# Designing a minibinder for a Dorea metallopeptidase

A tryptophan in a loop is the landmark of this site, its broad ring lying near a strand rich in methionine and other nonpolar residues. The target is an M24 family metallopeptidase from Dorea, possibly a single domain of it, and the binder was a 66-residue miniprotein. All structures and effects described here came from computation, not experiment.

Target sequence: MGGEKYGLNISMTRMVYFVPVPEEIKGRMQKTQKIFAAMQNLMKDGMSYQAYFRKVQELYAKEGCPEEWKMHHQGGPTGYGCREFTVTPETKGVIKKNQAYAWNPTIAGTKCEETTFLTDKGVGIFTRTKAWPCTVIETEYGSCSVADILYIKNE

Starting binder: MEESEFDAVLFEDDDVRARIWRFEDGALMVDLNFRRDDDDDLEDIQREVRRELREMKREFREARRR

Structure prediction before any mutation:
Amino acid sequence: MGGEKYGLNISMTRMVYFVPVPEEIKGRMQKTQKIFAAMQNLMKDGMSYQAYFRKVQELYAKEGCPEEWKMHHQGGPTGYGCREFTVTPETKGVIKKNQAYAWNPTIAGTKCEETTFLTDKGVGIFTRTKAWPCTVIETEYGSCSVADILYIKNE
Amino acid sequence: MEESEFDAVLFEDDDVRARIWRFEDGALMVDLNFRRDDDDDLEDIQREVRRELREMKREFREARRR
Repeated sequence: MGGEKYGLNISMTRMVYFVPVPEEIKGRMQKTQKIFAAMQNLMKDGMSYQAYFRKVQELYAKEGCPEEWKMHHQGGPTGYGCREFTVTPETKGVIKKNQAYAWNPTIAGTKCEETTFLTDKGVGIFTRTKAWPCTVIETEYGSCSVADILYIKNE
Repeated sequence: MEESEFDAVLFEDDDVRARIWRFEDGALMVDLNFRRDDDDDLEDIQREVRRELREMKREFREARRR
């Protein structure tokens, strides 16, 4: 059975405010961005999803939010023309080089999601553009450019 | 705010679906799902999303005046 060839399934999240962003939300978003950045830099070919998920739980705890990973799924692999699955603490399998992922860490009211690709040279971000505000987040595992909250000022 | 439910589909075509989660204080979370079939400029897609959001903002402001 042949369907048409389709491009890569892309998932991403963008946050928008029509009013000034509250300081509390800015603080939560910085934490969510740090978790996201670390998640990208922790990916290794052959790393089990279970080991990866344990690291994700540690990232949440380090940001003072040890229970927030329970409030939303954390994402998982995505592919061409195929439905993907979300990774849980019980998910079997391993992270693979040349596989795309859409990780989406969430702390109440904030979410970071990009579609990224693990290569021999590290992680590439398919969803990075100049059309959205971005910032570079530094973590102990490395850095990553992440999307910022867009404030659309009303004139 | 209820994170488990989305408000609406902002727009949808063969390539793009944008879903909106509206929060009380004028905040939105936009989840984008789309298929990238070729080397089309991802920036054009995000620019279109920003244009739609500006239109939504105008409607938001008008509704608030009432």

The starting binder could not be placed on the target with confidence. Each design added mutations to the parent sequence, the best binder up to that point, and was compared with it.

## The binder's helix and third strand

L42R+R50W changed two helix residues that had no assignable contacts. The predicted effect on binding was neutral. The pose remained uncertain, and the parent was kept.

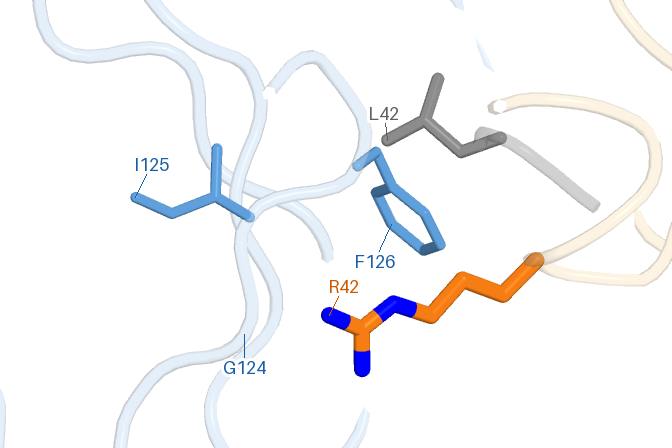
L42R near the target's Gly124, Ile125 and Phe126, with the old binder laid onto the new pose, the old side chain gray, the new one orange and target residues blue. Only one of the repeated predictions is pictured each time, with dashes for its possible hydrogen bonds; the description keeps to bonds found in a majority of the models.

A27L+R36Y altered both ends of the third strand, again with no known partners. Predicted binding moved neither up nor down. These larger nonpolar or aromatic side chains left the placement unresolved and were dropped.

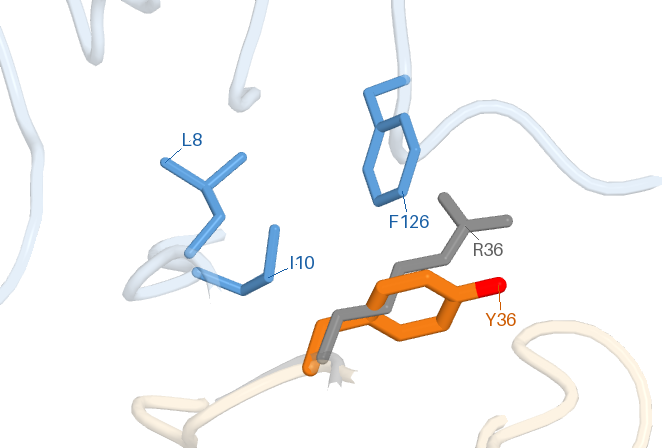
R36Y with the target's Leu8, Ile10 and Phe126.

G26A added a methyl group at the start of that strand, where the glycine had no defined contacts. Binding was expected to persist unchanged. With no reliable pose to interpret, the mutation was set aside.

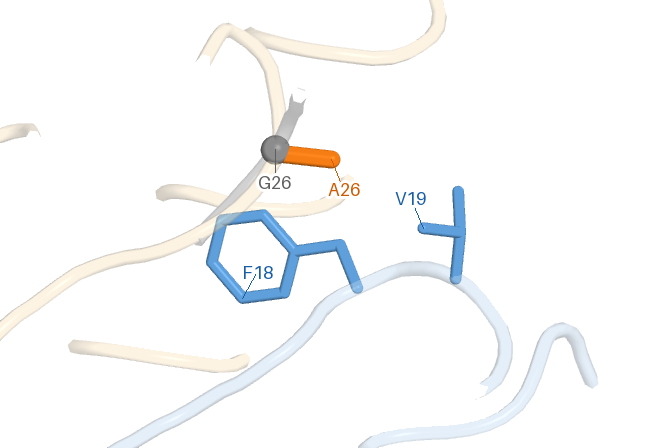
G26A with the target's Phe18 and Val19.

R36L returned to the still unplaced Arg36. This variant showed improved predicted binding and became the parent sequence. The binder now had a credible pose, in which Leu36 formed a backbone hydrogen bond with the target's Leu8 and packed against its Ile10. A compact aliphatic side chain probably suited this nonpolar spot better than charged arginine or the bulkier tyrosine tried alongside A27L.

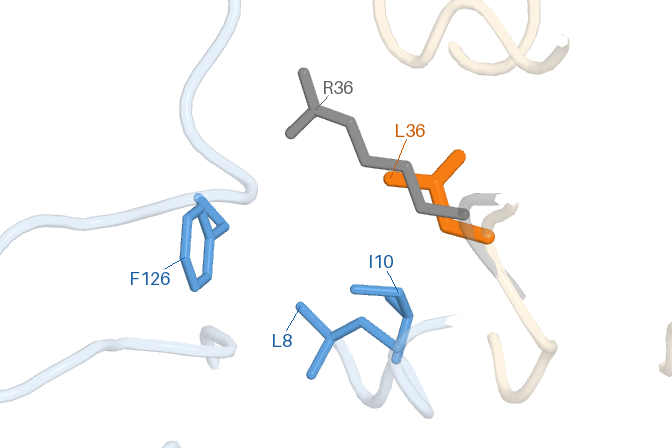
R36L with the target's Leu8, Ile10 and Phe126.

## Along the target's strand

L28V shortened a leucine that paired its backbone with the target's Val16 and rested on both Val16 and Phe18. In this binder, it reduced predicted binding and was rejected. Valine kept the backbone bond and the Phe18 contact but no longer packed on Val16, probably for lack of reach. The binder's Gln46 also lost a hydrogen bond to the target's Arg14.

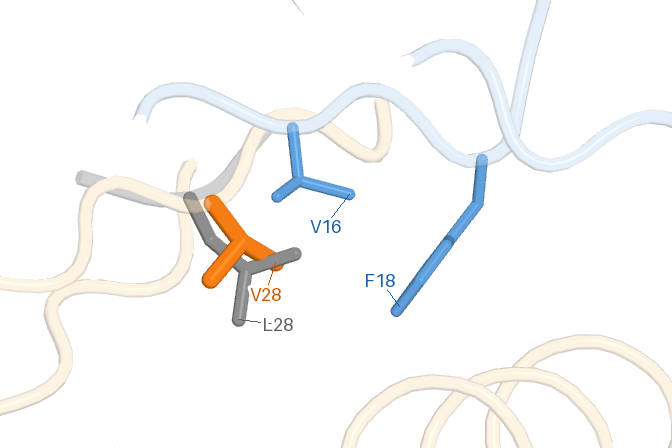
L28V with the target's Val16 and Phe18.

G26A+L53M changed a glycine whose backbone bonded to the target's Phe18, and a helix leucine touching the target's Val16, Trp132 and Ile152. The pair rendered the binder neither stronger nor weaker in the prediction, so the parent stayed. Ala26 added contact with Val19, while Met53 retained only Val16. The binder's Val49 and Arg54 took up Trp132 and Ile152, and gains like these may have offset the losses.

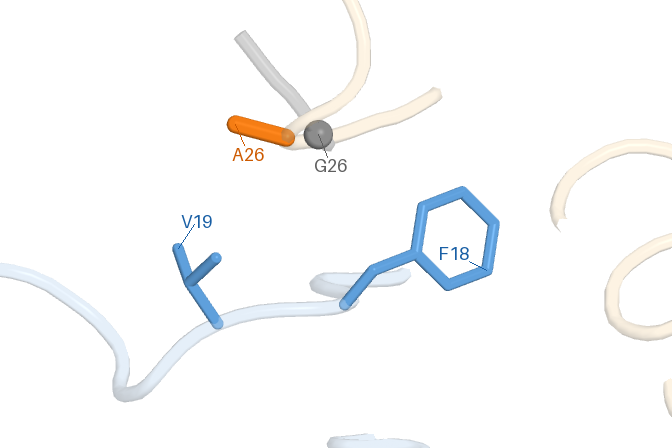
G26A with the target's Phe18 and Val19.

V30T put a hydroxyl in place of a methyl on a residue backbone-bonded to the target's Arg14. The computed effect was unfavorable for binding, and the design was discarded. No dependable pose remained. Threonine can make the same backbone bond, so its polarity may have disturbed the packing that supported the strand.

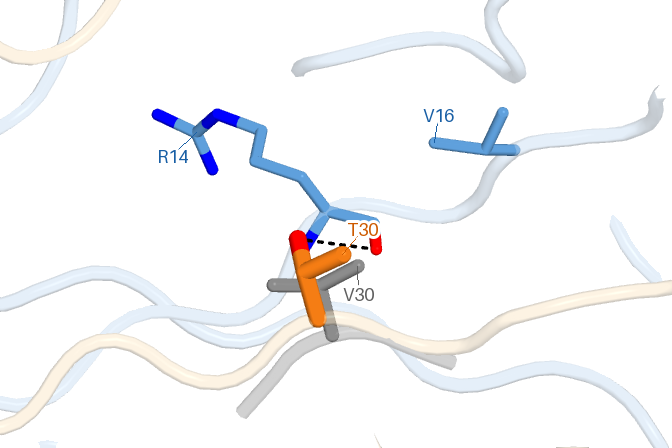
V30T with the target's Arg14 and Val16.

R35Q+Q46R replaced an arginine lying against the target's Gly7 and a helix glutamine that touched its Met12 and Thr129 and hydrogen-bonded to its Arg14, Thr129 and Thr127 backbone. Predicted binding went down, and the parent stood. The placement became uncertain. A new positive charge near Arg14 could have been repelled, though either mutation might have been responsible.

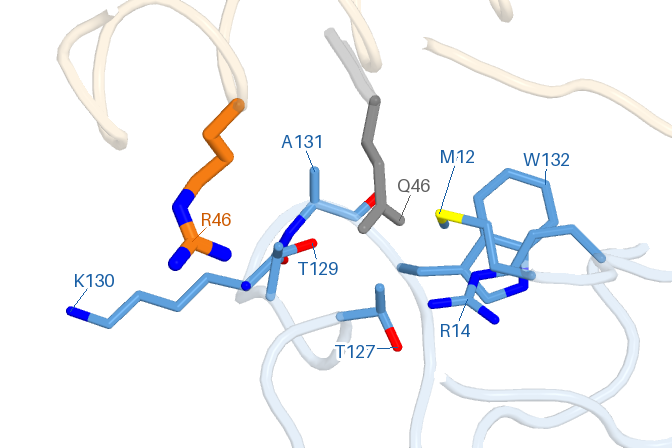
Q46R, with the variant laid onto the earlier design's pose, among the target's Met12, Arg14, Thr127, Thr129, Lys130, Ala131 and Trp132.

R35G removed the side chain that lay against the target's Gly7. Binding was expected to weaken, and arginine was retained. The pose was again unresolved, perhaps because the contact was gone and flexible glycine tends to loosen a strand.

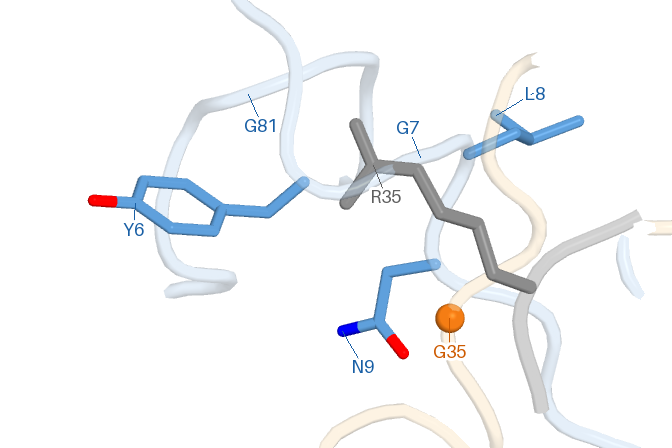
R35G with the target's Tyr6, Gly7, Leu8, Asn9 and Gly81.

## The helix and the target's loops

F23Y+R61K changed a second-strand phenylalanine with no consistent target contact and a helix arginine that only grazed the target's Asn154. The variant showed essentially unchanged predicted binding and was not kept. Neither new residue engaged the target steadily, as might be expected of conservative swaps at the margins.

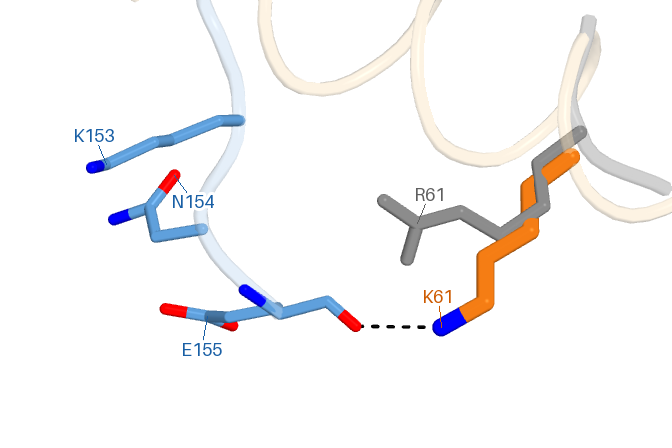
R61K with the target's Lys153, Asn154 and Glu155.

F60Y added a hydroxyl to a helix ring packed against the target's Phe18 and Val19. It boosted predicted binding and was carried forward. Tyr60 touched the same residues, so the contacts did not explain the gain.

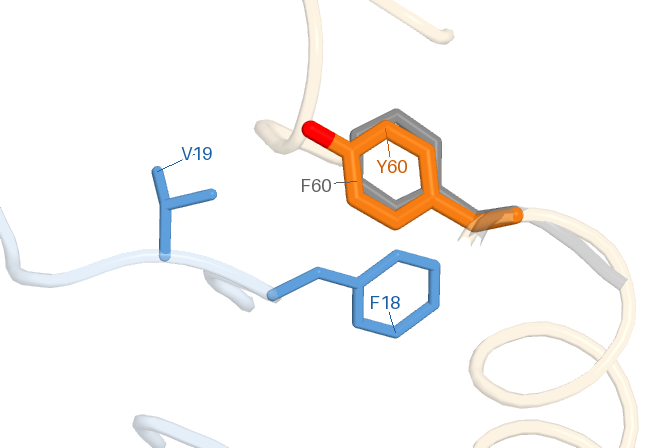
F60Y with the target's Phe18 and Val19.

N33S+Q46G trimmed an asparagine hydrogen-bonded to the target's Ser11 and a glutamine that, in this parent, leaned on the target's Met12. The pair rendered the binder a far weaker partner in the prediction and was rejected. It could no longer be placed reliably. Glycine may have left a cavity and destabilized the helix, but its effect could not be separated from the serine's.

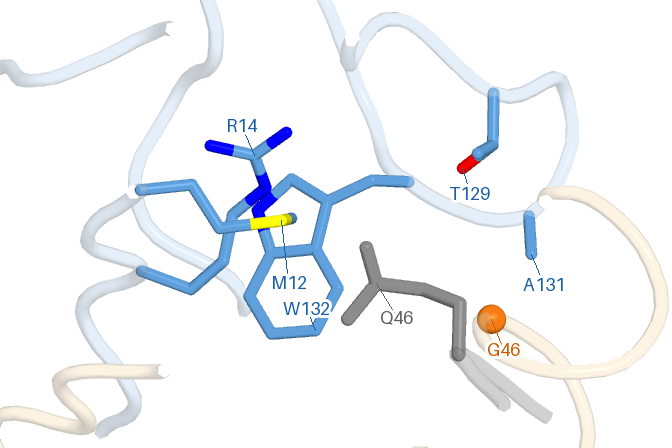
Q46G with the target's Met12, Arg14, Thr129, Ala131 and Trp132.

Y60N exchanged the ring on the target's Phe18 and Val19 for a small amide. The predicted effect was strongly unfavorable, so tyrosine stayed. The binder lost its defined pose, which suggested that this nonpolar patch needed the broad surface that phenylalanine and tyrosine both offered.

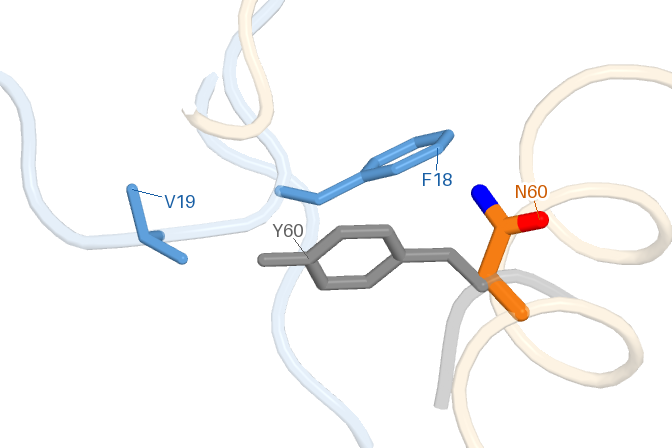
Y60N with the target's Phe18 and Val19.

Q46I+A63E replaced the glutamine on the target's Met12 and a helix alanine with no regular contact. Predicted binding moved upward, and both mutations entered the parent sequence. Ile46 packed against the target's Met12, Thr129, Ala131 and Trp132, while Glu63 made no steady contact. The binder's Leu42 gained Thr129, although it and Leu36 lost Phe126. Isoleucine plausibly fitted this largely nonpolar nook better than glutamine, arginine or glycine, but it was never tested alone.

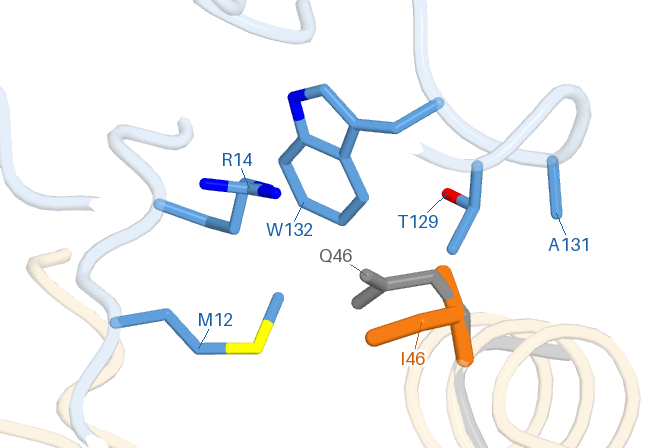
Q46I with the target's Met12, Arg14, Thr129, Ala131 and Trp132.

## Side chains of the paired strands

D31H+D38P changed two aspartates. Asp31 hydrogen-bonded to the target's Thr13 and formed a salt bridge with its Lys111, but also sat close to its negatively charged Glu113. Asp38, in a loop, only brushed the target's Tyr6. With both mutations, binding was expected to strengthen, and this became the parent. His31 hydrogen-bonded to Ser11 and Glu113, and Pro38 lightly touched Gly7. The binder's Leu36 regained Phe126 and its Leu42 reached Met12, while its Asn33 lost the bond to Ser11. Relieving the charge repulsion may have outweighed losing the salt bridge, and proline may have stiffened the loop.

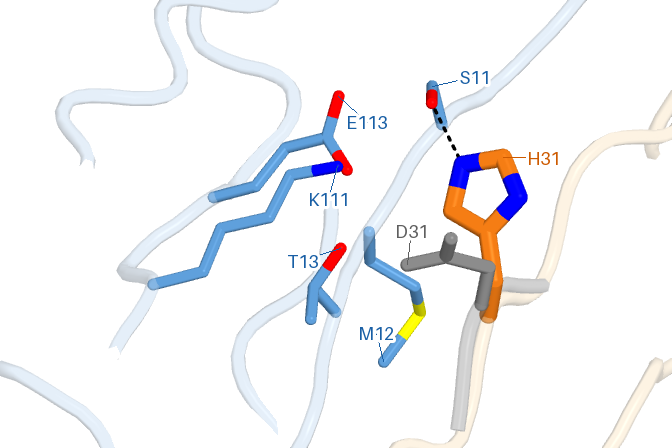
D31H with the target's Ser11, Met12, Thr13, Lys111 and Glu113.

A27W+L32I altered an alanine against the target's Tyr17 and a leucine that both paired with and packed on the target's Met12. The variant showed reduced predicted binding and was dropped. Trp27 spread across Met15, Tyr17 and Gly109, and Ile32 kept leucine's contacts. However, the binder's Met29 lost Met15, its His31 lost Glu113 and its Leu42 lost Met12. Either new shape may have displaced useful neighbors.

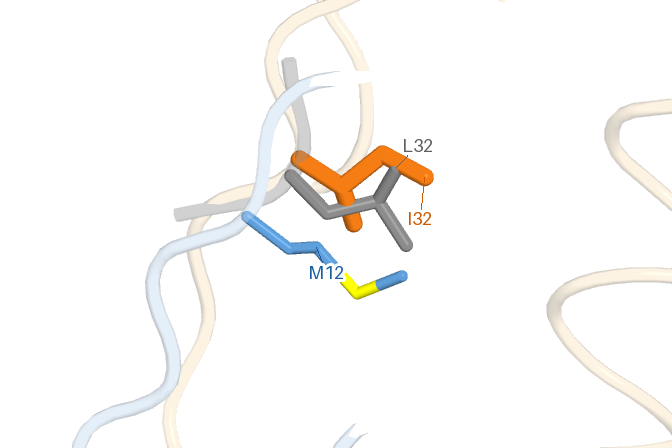
L32I with the target's Met12.

M1H+F34V changed the first residue, which had no lasting target contact, and a phenylalanine that paired with and packed on the target's Ile10. The pair did not appreciably alter predicted binding and was not adopted. His1 made no steady contact either, and Val34 kept both interactions with Ile10, suggesting that a ring was unnecessary there. Elsewhere, the binder gained contacts with the target's Tyr17 and Gly109 and gave up others with Ser11, Met15 and Phe126.

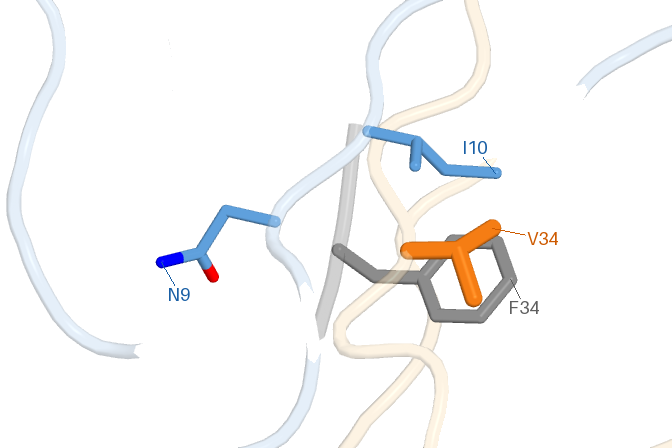
F34V with the target's Asn9 and Ile10.

L28F+Y60T changed the leucine on the target's Val16 and Phe18 and the tyrosine on its Phe18 and Val19. They rendered the binder weaker in the prediction, and the parent remained. Phe28 kept its backbone bond but packed only on Phe18, as valine had, and Thr60 had no stable contact. Both losses echoed earlier designs, so either could have contributed.

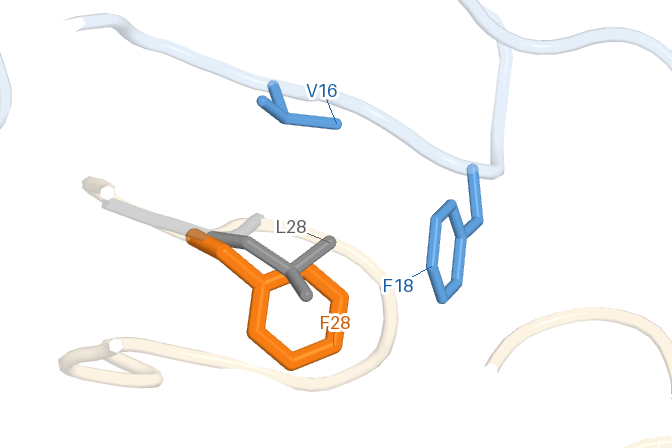
L28F with the target's Val16 and Phe18.

## What the target's strand and loops want

The best design combined D31H+R36L+D38P+Q46I+F60Y+A63E. It had a confidently modelled interface and far better predicted binding than the start.

Final binder: MEESEFDAVLFEDDDVRARIWRFEDGALMVHLNFRLDPDDDLEDIIREVRRELREMKREYREERRR

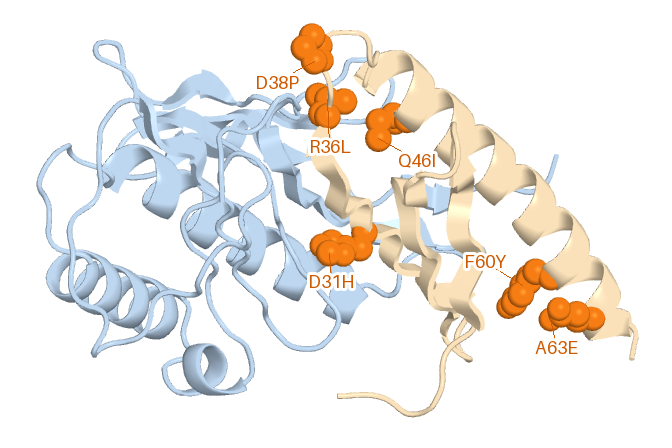
The whole final complex, with the target pale blue, the binder pale orange and side chains that differ from the start as orange spheres.

The predictions favor an antiparallel strand pairing, in which binder positions 26, 28, 30, 32, 34 and 36 make backbone bonds to the target's Phe18, Val16, Arg14, Met12, Ile10 and Leu8. Along the binder's strand, they favor leucine at 28 and 36, valine at 30, arginine at 35 and nonpolar side chains at 32 and 34. At 31, the best design used histidine to hydrogen-bond with the target's Glu113.

On the binder's helix, they favor an aromatic ring at 60, preferably tyrosine, over the target's Phe18 and Val19, and probably isoleucine at 46 beside its Met12. The binder's Glu43, Arg50, Leu53 and Lys57 completed the modelled interface around the target's Ala131, Trp132 and Ile152, though none was tested alone.

The predictions argue against a small polar residue at binder position 60, threonine at 30, glycine at 35 and valine at 28. From paired mutations, and so less certainly, they also discourage phenylalanine at 28, glycine or arginine at 46, and a negative charge at 31 facing the target's Glu113.